Student: The target is a glyoxalase/bleomycin resistance protein/dioxygenase from Cupriavidus basilensis: MEESMGEPFRYRELGYAALTVADLERSISFYRDLIGLELTGRTDGMAFMRCSSDHHNLVLYQGADPGLRRVAFELESRLEVDKAYRHFESRGLQPVEVECEECKALNQGRTFRVKEPASGLTFEFYAEVIQMIRPFTSSLDENRKTWPCSYWRKLV

The starting minibinder, 64 residues long, is: SNKKIEEKAIFILTLVVLPLMDEENPDESIEEFAKNEEEYYKKALKQATELVEKIFKFLGIKVN

The predicted pose of the binder on its target:
């Protein structure tokens, strides 16, 4: 008998967050030039930024209402996404599938979202984000001391 | 372990809080922001940690 001592499904990590920003170009420059993320790609009104082998750790959307758009958890596998969907459904949280076209645009596999009733914050659950072949390389000079270097270096 | 999940979550959400602070001060130059970067980081880290605690409570994620 397996003793289930935890979660109804298995998280890998909080893989990325999405932001709506008022000035997309300014925000890209901020994250690339000051924070040291890499721009992985962009489309009309969107930008993907990374600090790992994942296609994205931050997604920027151009929009009129700046703020946190969603928090996205990578689960261990597509099967864990299936379990998570049923879990949130059984809790009455009305999970919403993200359509295949959007999943492709996000460079990830099956995805669904849940809105927290109290805060209205959108959570996303996904698996199989595209892994970049080229290693992540920060745009910052490694001797620049504008950030606690150990913090960023531990995570990249 | 869930501790590593927590650490990554705080890091990612710290990245989110920084630009929200920048949106509140749209006329501030990158040079001016960089001048106060350590203080902004400490403030962002505190806010991100509080947000992670609320998120984990909602999601039922226990940190050992």
């Amino acid at each position: 008998m397996e003793e289930s001592m935890g979660e109804p499904f298995r998280y890998r990590e909080l893989g990325y967050a999405a932001l709506t920003v008022a000035d997309l170009e300014r925000s890209i420059s901020f994250y690339r030039d000051l924070i040291g993320l890499e721009l992985t790609g962009r489309t009309d009104g969107m930008a993907f930024m990374r600090c790992s082998s994942d296609h994205h750790n931050l997604v920027l959307y151009q929009g009129a209402d700046p703020g946190l758009r969603r928090v996205a958890f990578e689960l261990e596998s597509r099967l864990e996404v299936d379990k998570a969907y049923r879990h949130f459904e059984s809790r009455g949280l009305q999970p919403v599938e993200v359509e295949c076209e959007e999943c492709k645009a996000l460079n990830q596999g099956r995805t669904f979202r849940v809105k927290e009733p109290a805060s209205g914050l959108t959570f996303e659950f996904y698996a199989e984000v595209i892994q970049m072949i080229r290693p992540f390389t920060s745009s910052l000079d490694e001797n620049r001391k504008t950030w606690p270097c150990s913090y960023w270096r531990k995570l990249v | 372990s869930n501790k590593k999940i927590e650490e990554k979550a705080i890091f990612i959400l710290t990245l989110v809080v920084l630009p929200l602070m920048d949106e509140e001060n749209p006329d501030e130059s990158i040079e001016e922001f960089a001048k106060n970067e350590e203080e902004y980081y400490k403030k962002a880290l505190k806010q991100a940690t509080e947000l992670v605690e609320k998120i984990f409570k909602f999601l039922g994620i226990k940190v050992n």

Where does it sit?

Tutor: Its first helix runs along the target's Glu13, Leu14, Leu19 and Tyr31. The second passes the target's Leu34 and ends near Phe73 and Phe123. All structures are computed, and every effect comes from a prediction model's rating of the interface, with nothing measured.

Student: Each trial modifies the best design so far, the template. Replaced residues are the binder's, and their partners are the target's. What about Asn2Arg, Lys8Arg and Phe58Arg? Asn2 grazes Glu7, Lys8 pairs with Glu13, and Phe58 lies against Leu93, Glu116, Pro117 and Phe123.

Tutor: The modelled interaction gets much weaker. All three arginines form salt bridges, but Arg58 keeps only Glu116. The new charge pairs probably cannot repay the lost hydrophobic packing.

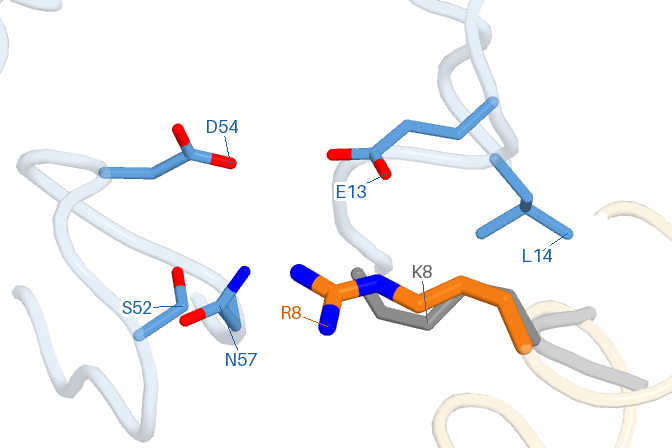
Lys8Arg near Glu13 and Asp54, with the old side chain gray, the new one orange and target residues blue. Dashes in these pictures mark polar contacts in a single prediction; the text follows the consensus of the predictions, so the two can differ.

Student: And Asp22Arg, Glu37Gly and Ile55Met? Asp22 forms a salt bridge with Arg26, Glu37 brushes Trp147, and Ile55 meets Val71, Phe73, Leu121 and Phe123.

Tutor: The combination is computed to be favorable and becomes the template. Met55 keeps those partners, and Gly37 has none. Arg22 rests on Phe30 and Arg26 despite the latter's like charge, while the binder's loop gains backbone hydrogen bonds to Arg26. These may help, but no replacement can be credited alone.

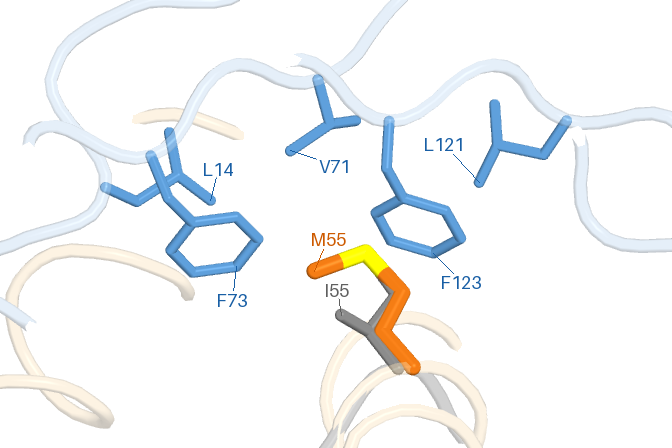
Ile55Met among Val71, Phe73, Leu121 and Phe123.

Student: Next come Leu15Phe, Pro19Leu and Pro26Arg. Leu15 touches Trp152, Pro19 touches Phe30 and Tyr31, and the backbones of Leu15 and Pro26 hydrogen-bond to Tyr31 and Arg26 respectively.

Tutor: They are predicted to be harmless, without improving the template. Phe15 reaches Ile35 and Leu37, and Leu19 adds Ser27. The new arginine loses the backbone bond and faces the target's Arg26, so gains and losses may cancel.

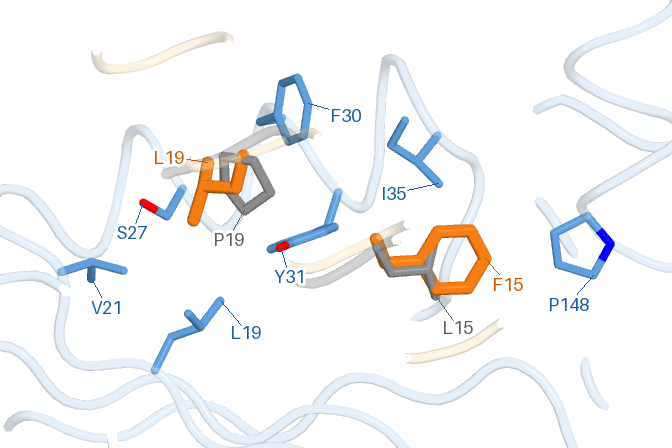
Leu15Phe and Pro19Leu near Ser27, Phe30, Tyr31 and Ile35.

Student: What about Pro19Gly alone, removing the ring that sits on Phe30 and Tyr31?

Tutor: It is superior by the score and is carried forward. Gly19 makes a backbone hydrogen bond to Tyr31, and the binder's Val16 and Glu23 gain contacts with Leu68 and Ser27. Having no side chain plausibly lets the helix settle closer.

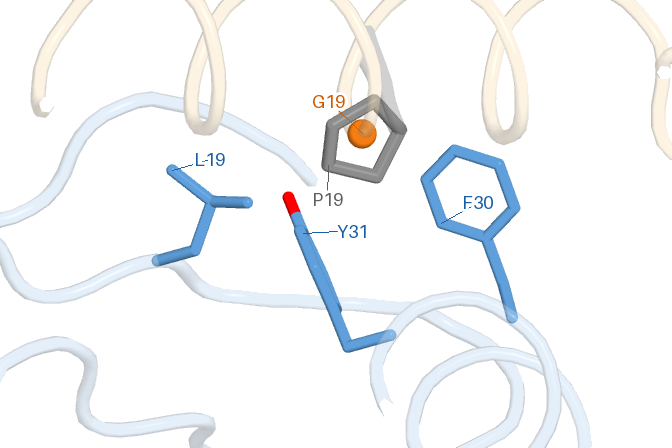
Pro19Gly beside Leu19, Phe30 and Tyr31.

Student: Consider Leu20Phe, Pro26Ala and Ile30Asp. Leu20 rests on Leu19 and Gly67, Pro26 now only skims Arg26, and Ile30 meets Leu34.

Tutor: The modelled interaction hardly changes, so the template stays. Phe20 adds Leu68, which the binder's Val16 loses. Ala26 has no lasting partner, and Asp30 only brushes Leu34, suggesting that these two positions contribute little.

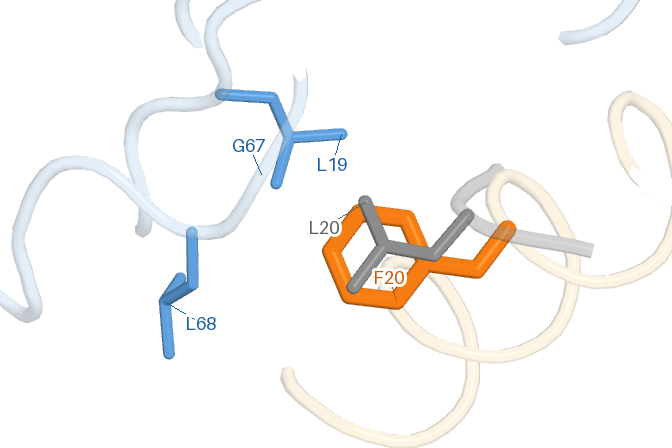
Leu20Phe beside Leu19, Gly67 and Leu68.

Student: How about Met55Ile, Leu59Asn and Ile61Asn? Met55 occupies its hydrophobic patch, Leu59 touches Phe73, Phe88 and Phe123, and Ile61 touches Tyr11.

Tutor: That set is predicted to be harmful. Ile55 loses Leu121 and Asn59 loses Phe88, while Asn61 stays on Tyr11. Polar amides likely suit this aromatic surface poorly, since they give up water without finding good hydrogen-bond partners.

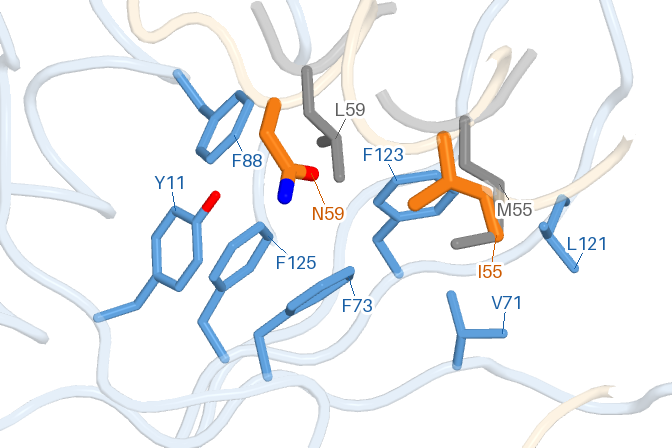
Leu59Asn and Met55Ile near Phe73, Phe88, Leu121 and Phe123.

Student: And Tyr41Phe, where the tyrosine lies against Trp147 and Tyr151?

Tutor: By the score it is about level, and it is not kept. Phe41 moves onto Trp152, so the hydroxyl seems dispensable.

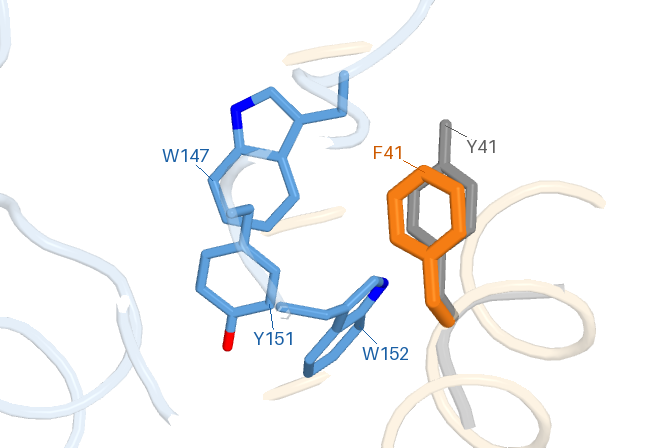
Tyr41Phe near Trp147, Tyr151 and Trp152.

Student: Take Glu23Ala, Ile30Leu and Phe58Trp. Glu23 touches Val21 and Pro66 and hydrogen-bonds to Ser27 and the Ala22 backbone. Ile30 meets Leu34, and Phe58 sits by Leu93, Glu116, Pro117 and Phe123.

Tutor: Together they are computed to be neutral, leaving the template in place. Ala23 loses those bonds, Leu30 adds Phe30, and Trp58 adds Phe88 as the binder's Leu59 loses it. A larger ring apparently fits at 58.

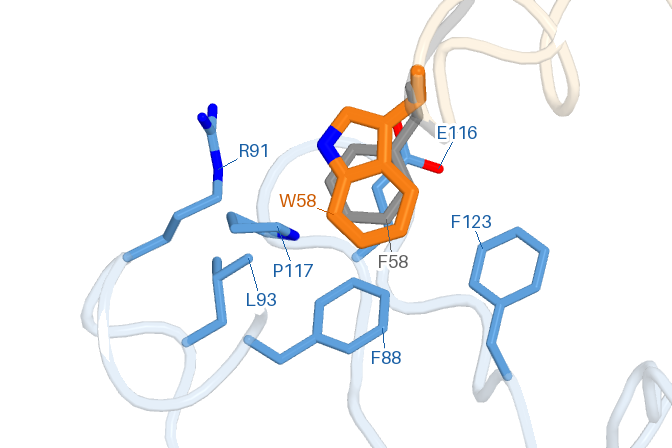
Phe58Trp among Phe88, Leu93, Pro117 and Phe123.

Student: What of Phe33Gln, Met55Glu and Leu59Tyr? Phe33 covers Phe30, Leu34 and Trp147, while Met55 and Leu59 share Phe73 and Phe123.

Tutor: The result is far inferior by the score. Gln33 retains only Leu34, and Tyr59 trades Phe73 for Glu116. Glu55 loses all its hydrophobic partners and approaches the negative Glu116, and the binder's backbone bonds to Arg26 vanish. A charge in that greasy patch is a likely cause, though not an isolated one.

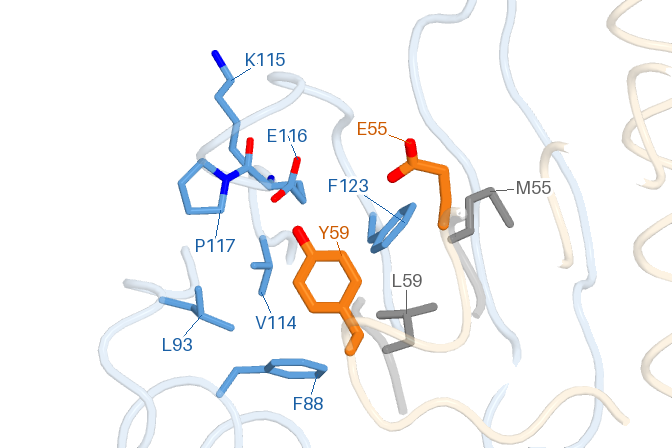
Leu59Tyr and Met55Glu near Phe88, Glu116 and Phe123.

Student: Then Glu23Ala, Ala34Gly and Tyr41Leu? Glu23 bonds to Ala22 and Ser27, Ala34 touches Leu34, and Tyr41 touches Trp147 and Tyr151.

Tutor: These are predicted to be harmless, but bring no gain. Ala23 and Gly34 make only glancing contact, while Leu41 finds Pro148, Tyr151 and Trp152. The hydrogen bonds from Glu23 again look expendable, perhaps because water competes for them.

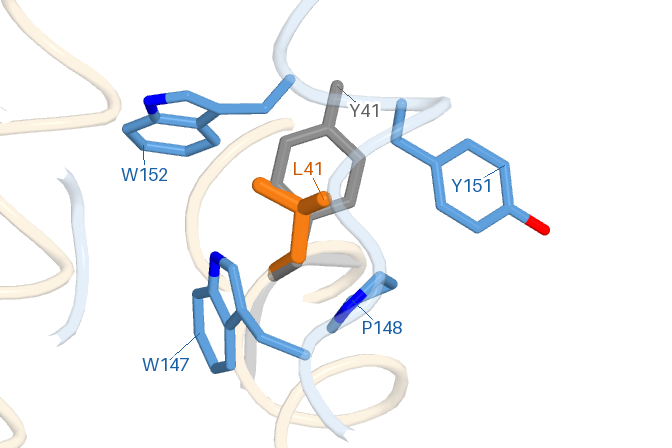
Tyr41Leu near Trp147, Pro148, Tyr151 and Trp152.

Student: What does Met55Ile do alone, with methionine on Val71, Phe73, Leu121 and Phe123?

Tutor: The modelled interaction is essentially unchanged, and Met55 stays. Isoleucine keeps all but Val71, so either hydrophobic residue seems to serve. This points to Arg22 or Gly37 for the earlier gain, and to the asparagines for the loss that accompanied Ile55.

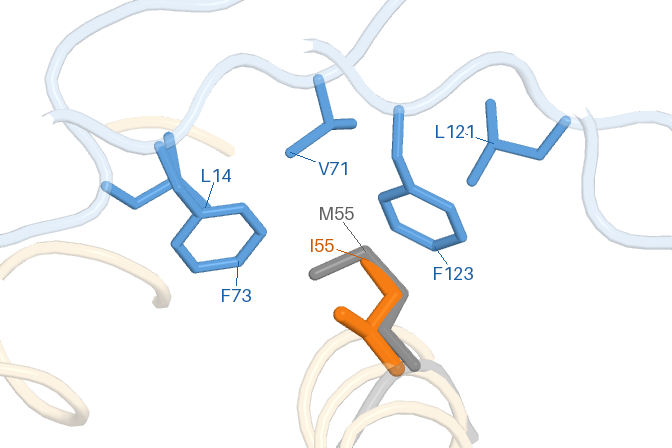
Met55Ile among Val71, Phe73, Leu121 and Phe123.

Student: How do Ile12Thr, Val16Leu and Tyr41Trp fare? Ile12 touches Leu14, Val16 touches Leu19 and Leu68, and Tyr41 touches Trp147 and Tyr151.

Tutor: They roughly tie with the template by the score. Thr12 adds Tyr16, Leu16 adds Ala17 and Leu58, and Trp41 exchanges Trp147 for Trp152. The contacts don't explain why the extra packing earns nothing.

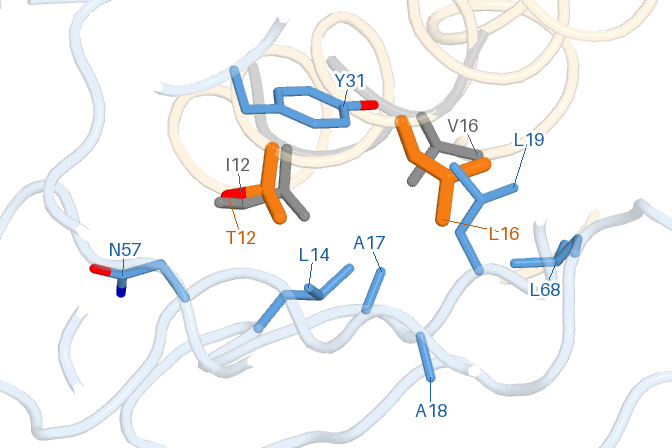
Val16Leu and Ile12Thr near Leu14, Ala17, Leu19 and Leu68.

Student: And Ile5Tyr, Ile12Val and Glu28Leu? Ile5 lies on Tyr11 and Glu13, Ile12 lies on Leu14, and the Glu28 backbone bonds to Arg26.

Tutor: This trial is computed to be unfavorable. Val12 and Leu28 keep their contacts. Tyr5 adds Arg12 and Phe73, but the binder's Phe56 loses Phe73, so the tyrosine may crowd it out. The binder's Arg22 also loses its backbone bond to Arg26.

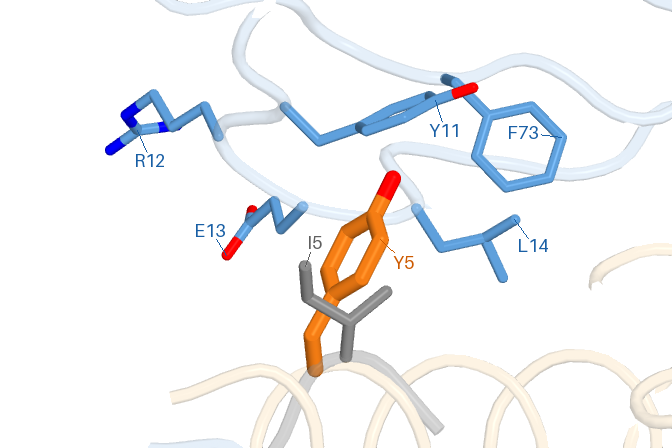
Ile5Tyr near Tyr11, Arg12, Glu13 and Phe73.

Student: Suppose Ile12Val comes with Tyr41Ser and Leu59Phe. The old partners are Leu14 for Ile12, Trp147 and Tyr151 for Tyr41, and Phe73, Phe88 and Phe123 for Leu59.

Tutor: The predicted effect is neutral, so none is adopted. Val12 adds Tyr16, Ser41 scarcely reaches Trp147, and Phe59 adds Phe125, though the binder's Met55 and Phe58 each lose a partner. Position 41 appears undemanding, and 59 seems to accept a nonpolar ring.

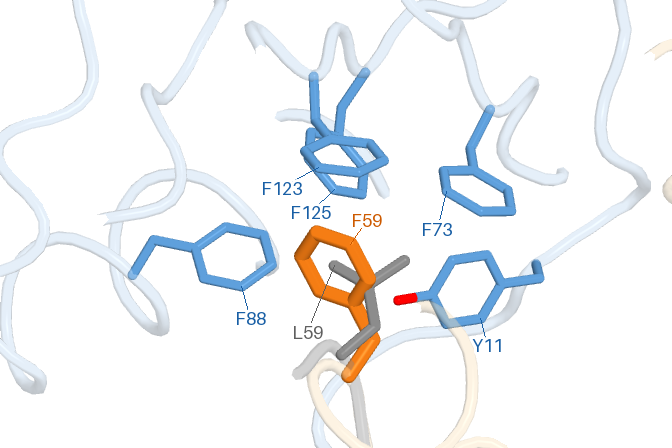
Leu59Phe among Phe73, Phe88, Phe123 and Phe125.

Student: What about Gly19Gln, Phe56Arg and Phe58Tyr? Gly19 bonds to Tyr31, Phe56 touches Phe73, and Phe58 meets Leu93, Glu116, Pro117 and Phe123.

Tutor: The modelled interaction weakens. Gln19 gains packing and a hydrogen bond to Ser27, but loses the backbone bond to Tyr31. Arg56 has no stable partner, and Tyr58 keeps only Glu116. Lost aromatic packing is a plausible cause, although any of the three could contribute.

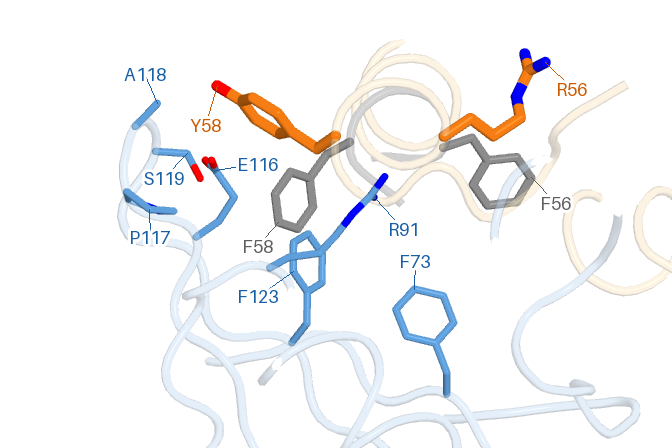
Phe58Tyr and Phe56Arg near Phe73, Glu116, Pro117 and Phe123.

Student: And Phe11Lys, Glu23Ala and Leu59Ile? Phe11 touches Cys51, Tyr151 and Leu155, Glu23 bonds to Ala22 and Ser27, and Leu59 touches Phe73, Phe88 and Phe123.

Tutor: They are predicted to be harmless, and the template stands. Lys11 keeps only Leu155, and Ala23 just grazes Arg26. Ile59 trades Phe88 for packing and a backbone bond with Tyr11, so staying hydrophobic may suffice there.

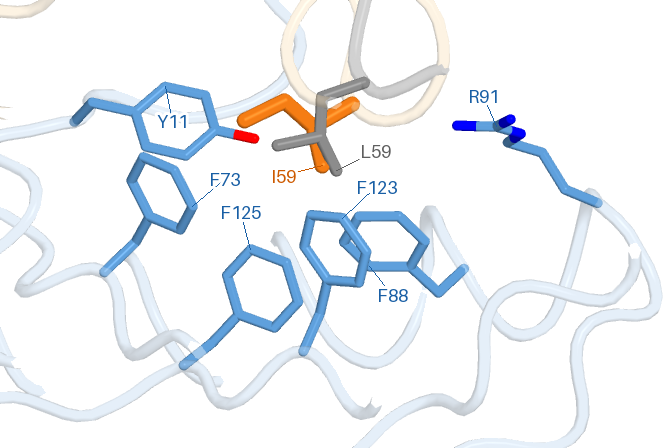
Leu59Ile near Tyr11, Phe73, Phe88 and Phe123.

Student: Which design is best overall?

Tutor: The one with Pro19Gly, Asp22Arg, Glu37Gly and Ile55Met. It is far superior to the start by the score, and its predicted interface is confident: SNKKIEEKAIFILTLVVLGLMREENPDESIEEFAKNGEEYYKKALKQATELVEKMFKFLGIKVN

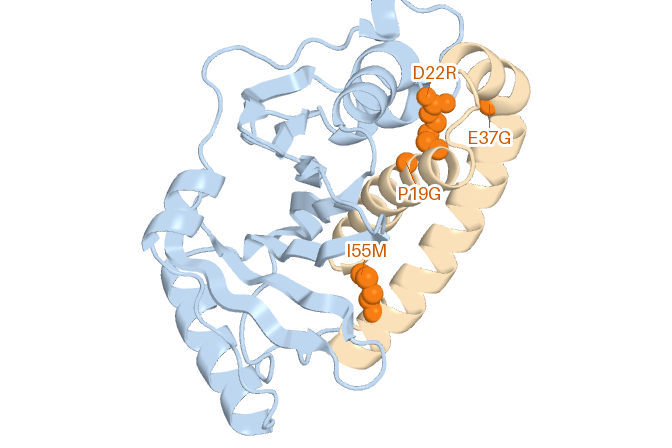
The final complex, with the target pale blue, the binder pale orange and side chains that differ from the start as orange spheres.

Student: So what does this target want from a binder?

Tutor: The predictions favor hydrophobic side chains over the target's Phe73, Phe88 and Phe123: methionine or isoleucine at binder position 55, phenylalanine at 56, phenylalanine or tryptophan at 58, and leucine, isoleucine or phenylalanine at 59. They also favor glycine at 19, with its backbone bonded to the target's Tyr31, and a loop whose backbone meets the target's Arg26. Binder positions 23, 30 and 41 look permissive.

Avoid charged or polar residues at 55, 56, 58 and 59, and be wary of bulk at 5, though those warnings come from combined replacements. Extra salt bridges are not predicted to make up for lost hydrophobic packing.